Designing a nanobody against YebG

A β-strand offers a binder backbone hydrogen bonds, but these say little about which side chains belong there. This site on the bacterial DNA damage-inducible protein YebG combined a largely hydrophobic strand with charged residues on a helix and in loops, so a nanobody had to reconcile shape with charge.

The target sequence: MAVEVKYVVVRNGEEKMTFASKKEADAYDKMLDLADNLGEWLQQAPLALDEEQRDTLSFFLAEHKEMLTHILRGGAPQQADAKAAKPKGEKKAAAKAEGASEKQAA

The starting nanobody: QVQLVESGGGLVQAGGSLRLSCAASGFTFPILLMRWYRQAPGKEREWVAAIDVDDGSTYYADSVKGRFTISRDNAKNTVYLQMNSLKPEDTAVYYCNVLARLRRSIAISYWGQGTQVTVSA

In silico complex, binder last:
Amino acid sequence: MAVEVKYVVVRNGEEKMTFASKKEADAYDKMLDLADNLGEWLQQAPLALDEEQRDTLSFFLAEHKEMLTHILRGGAPQQADAKAAKPKGEKKAAAKAEGASEKQAA
Amino acid sequence: QVQLVESGGGLVQAGGSLRLSCAASGFTFPILLMRWYRQAPGKEREWVAAIDVDDGSTYYADSVKGRFTISRDNAKNTVYLQMNSLKPEDTAVYYCNVLARLRRSIAISYWGQGTQVTVSA
Repeated sequence: MAVEVKYVVVRNGEEKMTFASKKEADAYDKMLDLADNLGEWLQQAPLALDEEQRDTLSFFLAEHKEMLTHILRGGAPQQADAKAAKPKGEKKAAAKAEGASEKQAA
Repeated sequence: QVQLVESGGGLVQAGGSLRLSCAASGFTFPILLMRWYRQAPGKEREWVAAIDVDDGSTYYADSVKGRFTISRDNAKNTVYLQMNSLKPEDTAVYYCNVLARLRRSIAISYWGQGTQVTVSA
């Protein structure tokens, strides 16, 4: 009778990431929007990137947008181990993609 | 208030059959998928079967294809798992899962409490 609830980010019919909180799911969803926009814009770059390479780069830039912004303002790159917006722990502690067994979360 | 009520579990001999039911109620968001998962002792929870609420498409894990059938009663928001030709390795707690749409890119995944299925040799 008790029901456990998780929030799932879904793109193109695929479950991308699962979170215990709506706020985290919303943040991840916005990051994916940013990556999509960056990927589209990167098609104009004078580089021979295949789709996989472009997607990887776009995701990296979106995931590290705070560092990117810092650099755009003239700052030097810095180690961001403690401040990265990546979904650390969420792939194991939060429910993940559909076909994988998800452990119960509070 | 959302509720998921699983039933139909029990003890059965190898080669036998069981039918699991999951009655879903209290949903205010459109349901996308109704699914079954299972978790055997000492193993991670694994996906078993799913049914798309909109078009009725069904999907199965390789380990159960041809033996298990997922179906849905449209009028009752109830999903069933017909399990035939049961084997001892099907012994597990079976969980009902419902995926509902909150927004275009965000869904809510609901989990039931589970029902025990034990298949004796």

Numbering runs sequentially along each chain, not by an antibody scheme. All structures and changes in binding were predictions, with nothing measured.

At the start, the binder's CDR3, from Ser105 onward, paired with the target's strand between Glu4 and Val10. The binder's Arg35 and Arg103 formed salt bridges to the target's Glu15 and Asp26, respectively.

The first variant, S109R, changed a CDR3 serine whose backbone hydrogen-bonded to the target's Lys6. It badly underperformed the starting design in silico. No reliable complex emerged; arginine can make the same backbone bond, so its bulk or its charge near Lys6 was the likelier problem.

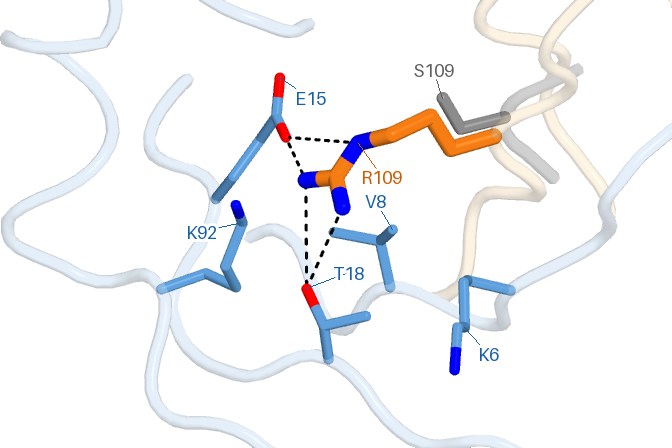
S109R, with the old side chain gray, the new one orange, and target residues including Lys6, Val8 and Glu15 blue. Only one of the repeated predictions is pictured each time, with dashes for its possible hydrogen bonds; a bond that most other predictions lack is treated as absent in the text.

R101E reversed the charge of a CDR3 residue with no persistent target contact. In silico it outperformed the starting design and became the current lead. Glu101 made no lasting contact either, but the target's Asp29 gained a salt bridge from the binder's Arg103 and a hydrogen bond from its Ser105. The edit may have acted indirectly, by settling this arginine-rich loop.

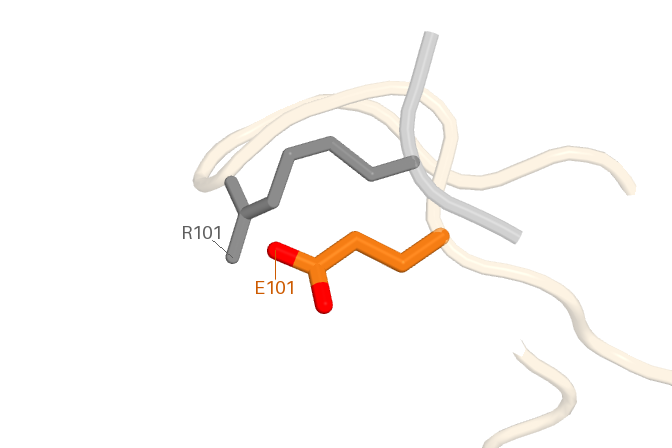
R101E, with no target residue near enough to be drawn.

S105I and A107I came together, at residues whose backbones paired with the target's Val10 and Val8; Ser105 also bonded to Asp29. The variant underperformed the current lead by a wide margin, with no dependable predicted pose. Branched side chains might have crowded the pairing, though neither edit was tested alone.

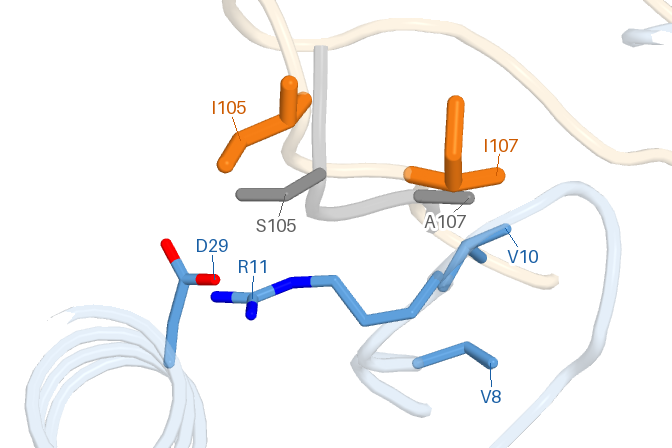
S105I and A107I laid onto the earlier pose, beside the target's Val8, Val10 and Asp29.

S105E with I106K put charges at that serine and at an isoleucine resting against the target's Ala25, Asp26 and Asp29. This pair also underperformed heavily, and could not be placed with confidence. Glutamate might have repelled Asp29, or lysine disturbed the packing.

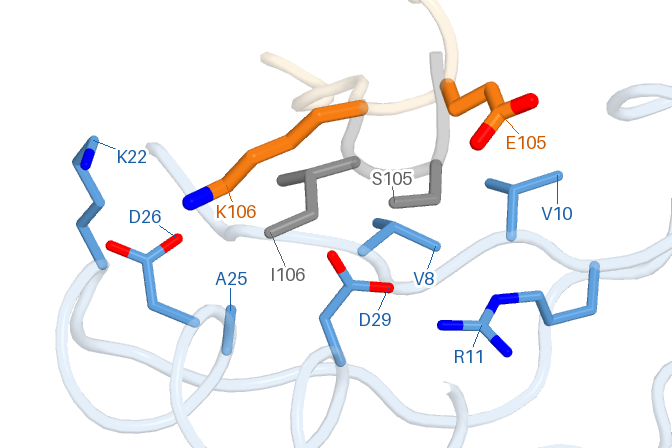
S105E and I106K laid onto the earlier pose, near the target's Ala25, Asp26 and Asp29.

S105A and S109D altered both serines, the partners of the target's Val10 and Asp29 and of its Lys6. The modelled result fell far below the current lead, with the docking unresolved. Like the other replacements at 105, alanine lacked the hydroxyl, but Asp109 could equally have been responsible.

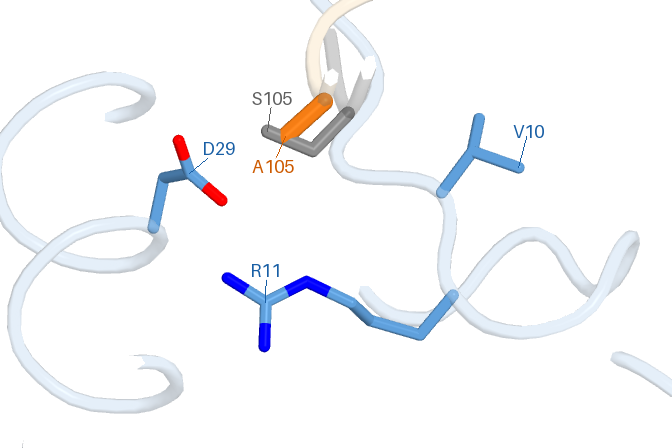
S105A laid onto the earlier pose, with the target's Val10, Arg11 and Asp29.

R35M replaced the CDR1 arginine that paired with the target's Glu15. It underperformed severely in silico. No credible pose remained, and since methionine is long but uncharged, the salt bridge was probably an anchor.

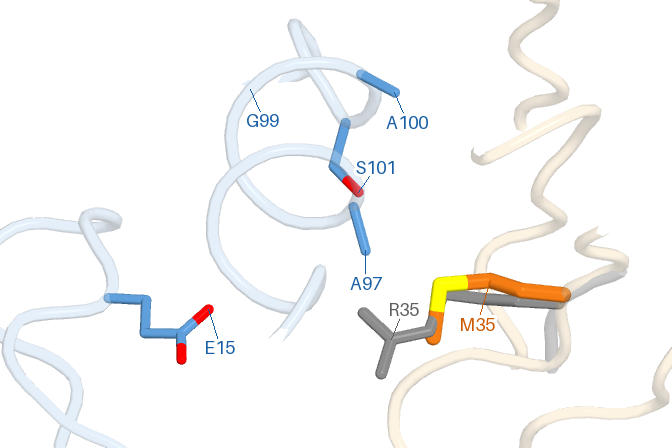
R35M, near the target's Glu15, Ala97 and Gly99.

L102V shortened a CDR3 leucine lying against the target's Lys22. Predicted performance dropped steeply, and the binder's position became uncertain. Valine may have been too short to reach the lysine's hydrocarbon stem, or its branching may have strained the loop.

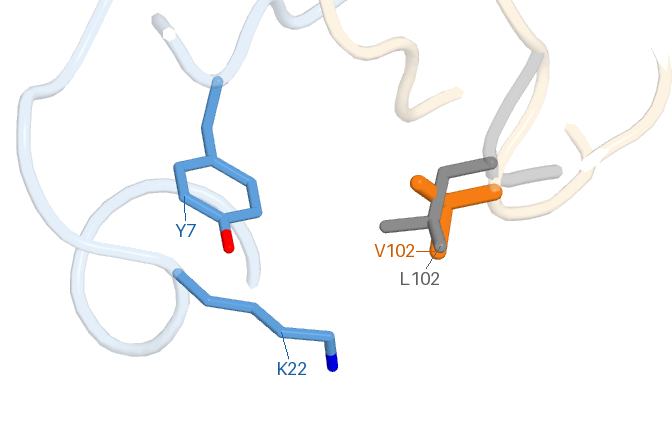
L102V, facing the target's Tyr7 and Lys22.

S109F put an aromatic ring at the position paired with the target's Lys6. The variant greatly underperformed, yielding no trustworthy model of the complex. With neutral phenylalanine faring like arginine, limited room seemed a better explanation than charge alone.

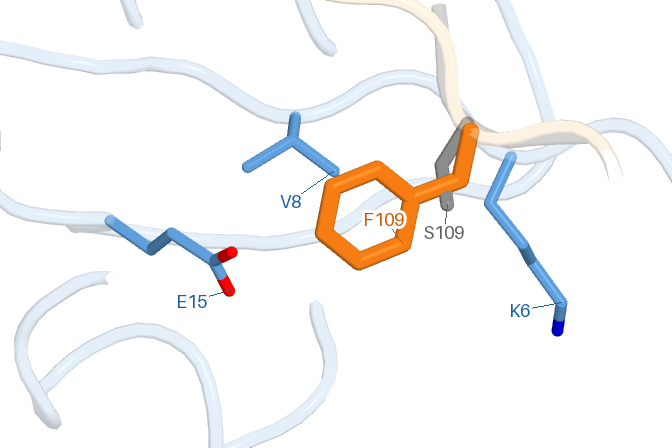
S109F, beside the target's Lys6, Val8 and Glu15.

Y59H changed a CDR2 tyrosine touching Gly99 and Lys103 in the target's tail. It roughly matched the current lead in silico and was not kept. Histidine only grazed the target's Ser101, suggesting that the tyrosine's contacts had contributed little.

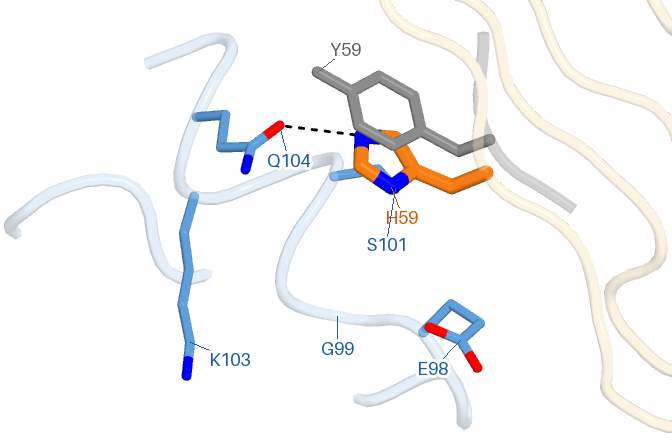
Y59H, with the target's Gly99, Ser101 and Lys103.

I106L moved a methyl branch on the residue resting against the target's Ala25, Asp26 and Asp29. This variant outperformed the current lead in silico and took its place. Leu106 now met the target's Tyr7 and Val9, while the binder's Trp47 gained contact with the target's Ala97. Those hydrophobic strand residues plausibly suited an aliphatic side chain better than the acidic helix had.

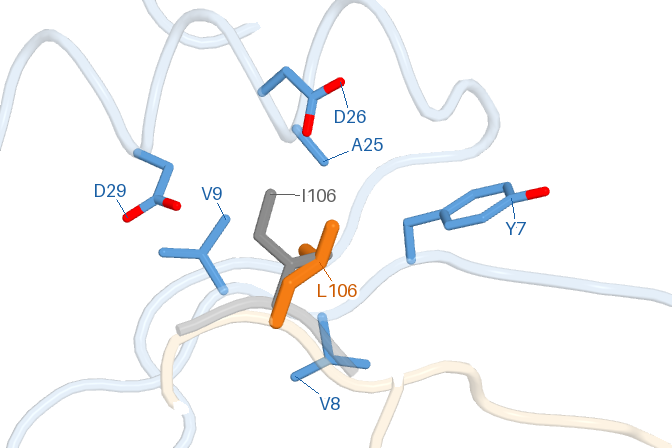
I106L, among the target's Tyr7, Val9, Ala25 and Asp29.

Y59L replaced the CDR2 tyrosine, which now contacted the target's Gly99. The prediction was essentially level, so the current lead stayed. Leu59 found no regular partner; the binder's Val5 picked up the target's Met1, and its Leu32 lost the target's Lys103. Position 59 again looked peripheral.

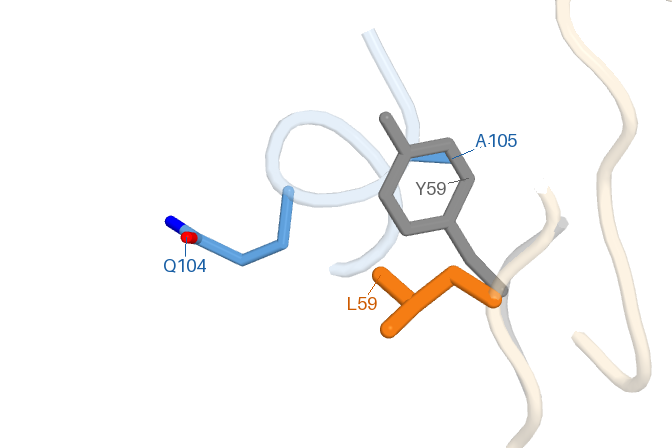
Y59L, with the old binder laid onto the new pose near the target's Gln104 and Ala105.

R104F and S109N changed an arginine that brushed the target's Val10, Gln104 and Ala106, and the serine that bonded to and nestled against its Lys6. Together they underperformed sharply, leaving no well-defined predicted complex. Even asparagine may have been too large at 109, although Phe104 could also have contributed.

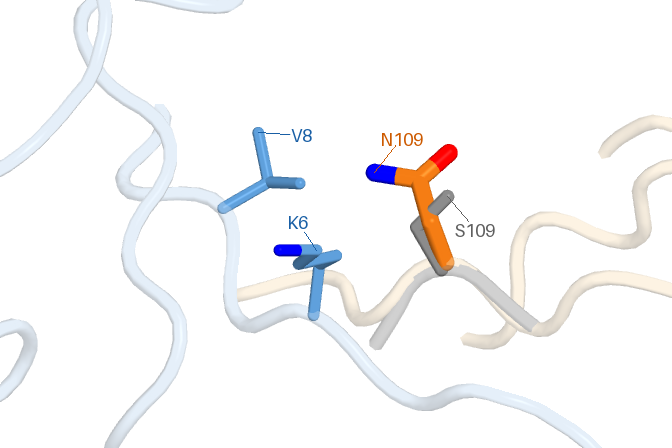
S109N laid onto the earlier pose, beside the target's Lys6 and Val8.

Y59R and R103I replaced the tyrosine touching the target's Gly99 and the arginine that bridged its Asp26 and Asp29 despite lying near its Lys22. In silico the variant underperformed by a long way. Arg59 bridged to the target's Glu102 and bonded to its Ala100 backbone, but approached its positive Lys96. Ile103 held no stable contact, and the binder's Leu32 and Trp111 lost packing against the target's Lys103 and Glu4. Given the earlier tolerance at 59, losing the helix salt bridges was the likelier cause, though this was not isolated.

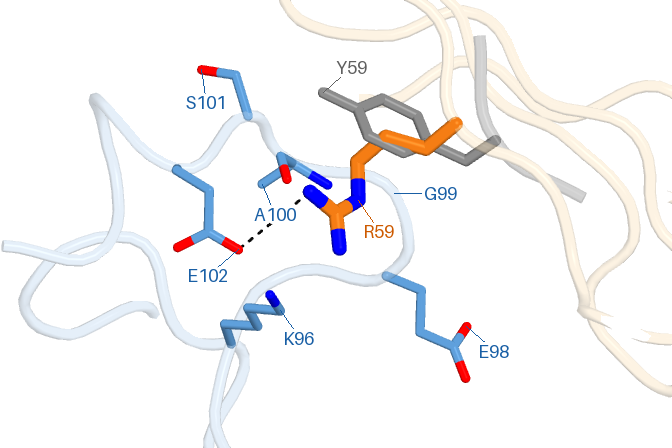
Y59R, with the target's Lys96, Ala100 and Glu102.

R35L and S109N changed the arginine now bridging the target's Glu15 and Glu98, and the serine at its Lys6. The combination underperformed drastically, and its computed placement was unreliable. Lost charge at 35 or added bulk at 109 would each fit the earlier results.

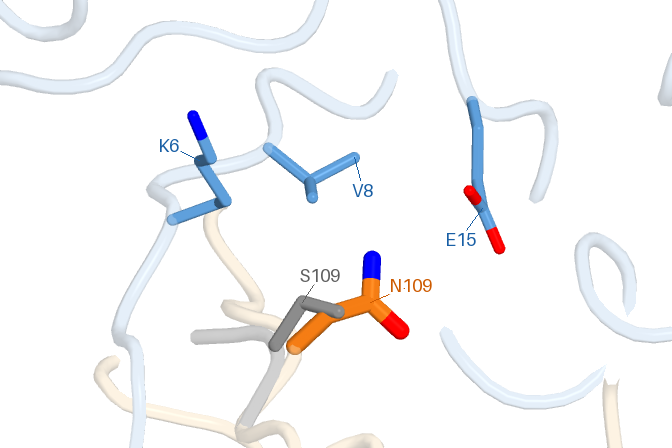
S109N laid onto the earlier pose, near the target's Lys6, Val8 and Glu15.

R35D and L106F replaced that same arginine and the leucine against the target's Tyr7 and Val9. The predicted outcome was far poorer than the current lead, with no convincing pose. Aspartate would be expected to repel the target's glutamates, so little could be concluded about phenylalanine.

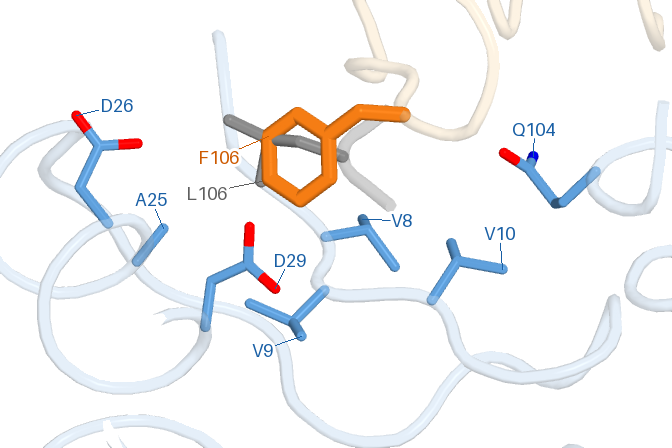
L106F laid onto the earlier pose, near the target's Val9, Ala25 and Asp29.

L33K and R104P changed a CDR1 leucine touching the target's Ala100 and the arginine skimming its Val10, Gln104 and Ala106. The pair outperformed the current lead in silico and was kept. Lys33 only just reached the target's Glu15 and Pro104 its Val10, while the binder's Leu32 lost the target's Lys103. These faint contacts did not explain the gain; lysine might have added electrostatic attraction, or proline stiffened the loop.

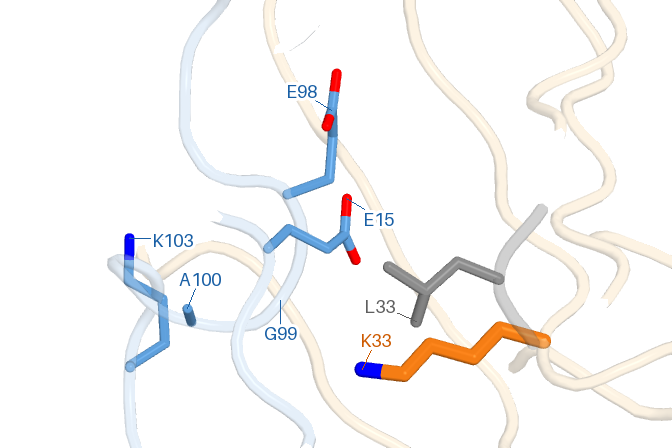
L33K, near the target's Glu15, Glu98 and Ala100.

That variant was the best overall. Carrying L33K, R101E, R104P and I106L, it far outperformed the start in silico and had a confidently predicted interface.

Its sequence: QVQLVESGGGLVQAGGSLRLSCAASGFTFPILKMRWYRQAPGKEREWVAAIDVDDGSTYYADSVKGRFTISRDNAKNTVYLQMNSLKPEDTAVYYCNVLAELRPSLAISYWGQGTQVTVSA

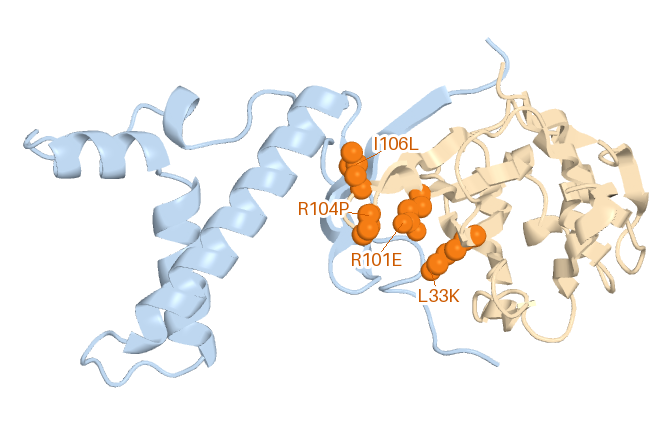
The whole final complex, with the target pale blue, the binder pale orange and the side chains that differ from the start as orange spheres.

For this target, the predictions favored a CDR3 paired along the strand from Glu4 to Val10 through the backbones of binder residues 105, 107, 109 and 111. They favored small serine at 109 and, less certainly, serine at 105 and alanine at 107. Leucine suited binder positions 102 and 106, finally lying against the target's Lys22 and, for 106, Val9, while the binder's Ile108 and Tyr110 covered the target's Tyr7, Val3 and Val5. Arginine was preferred at binder position 35, opposite the target's Glu15, and probably at 103, opposite its Asp26 and Asp29. Glutamate at 101 helped without direct contact, as did Lys33 and Pro104 as a pair, whereas position 59 offered little. The predictions argued against bulk at 109, shortening Leu102, and giving up either salt-bridging arginine.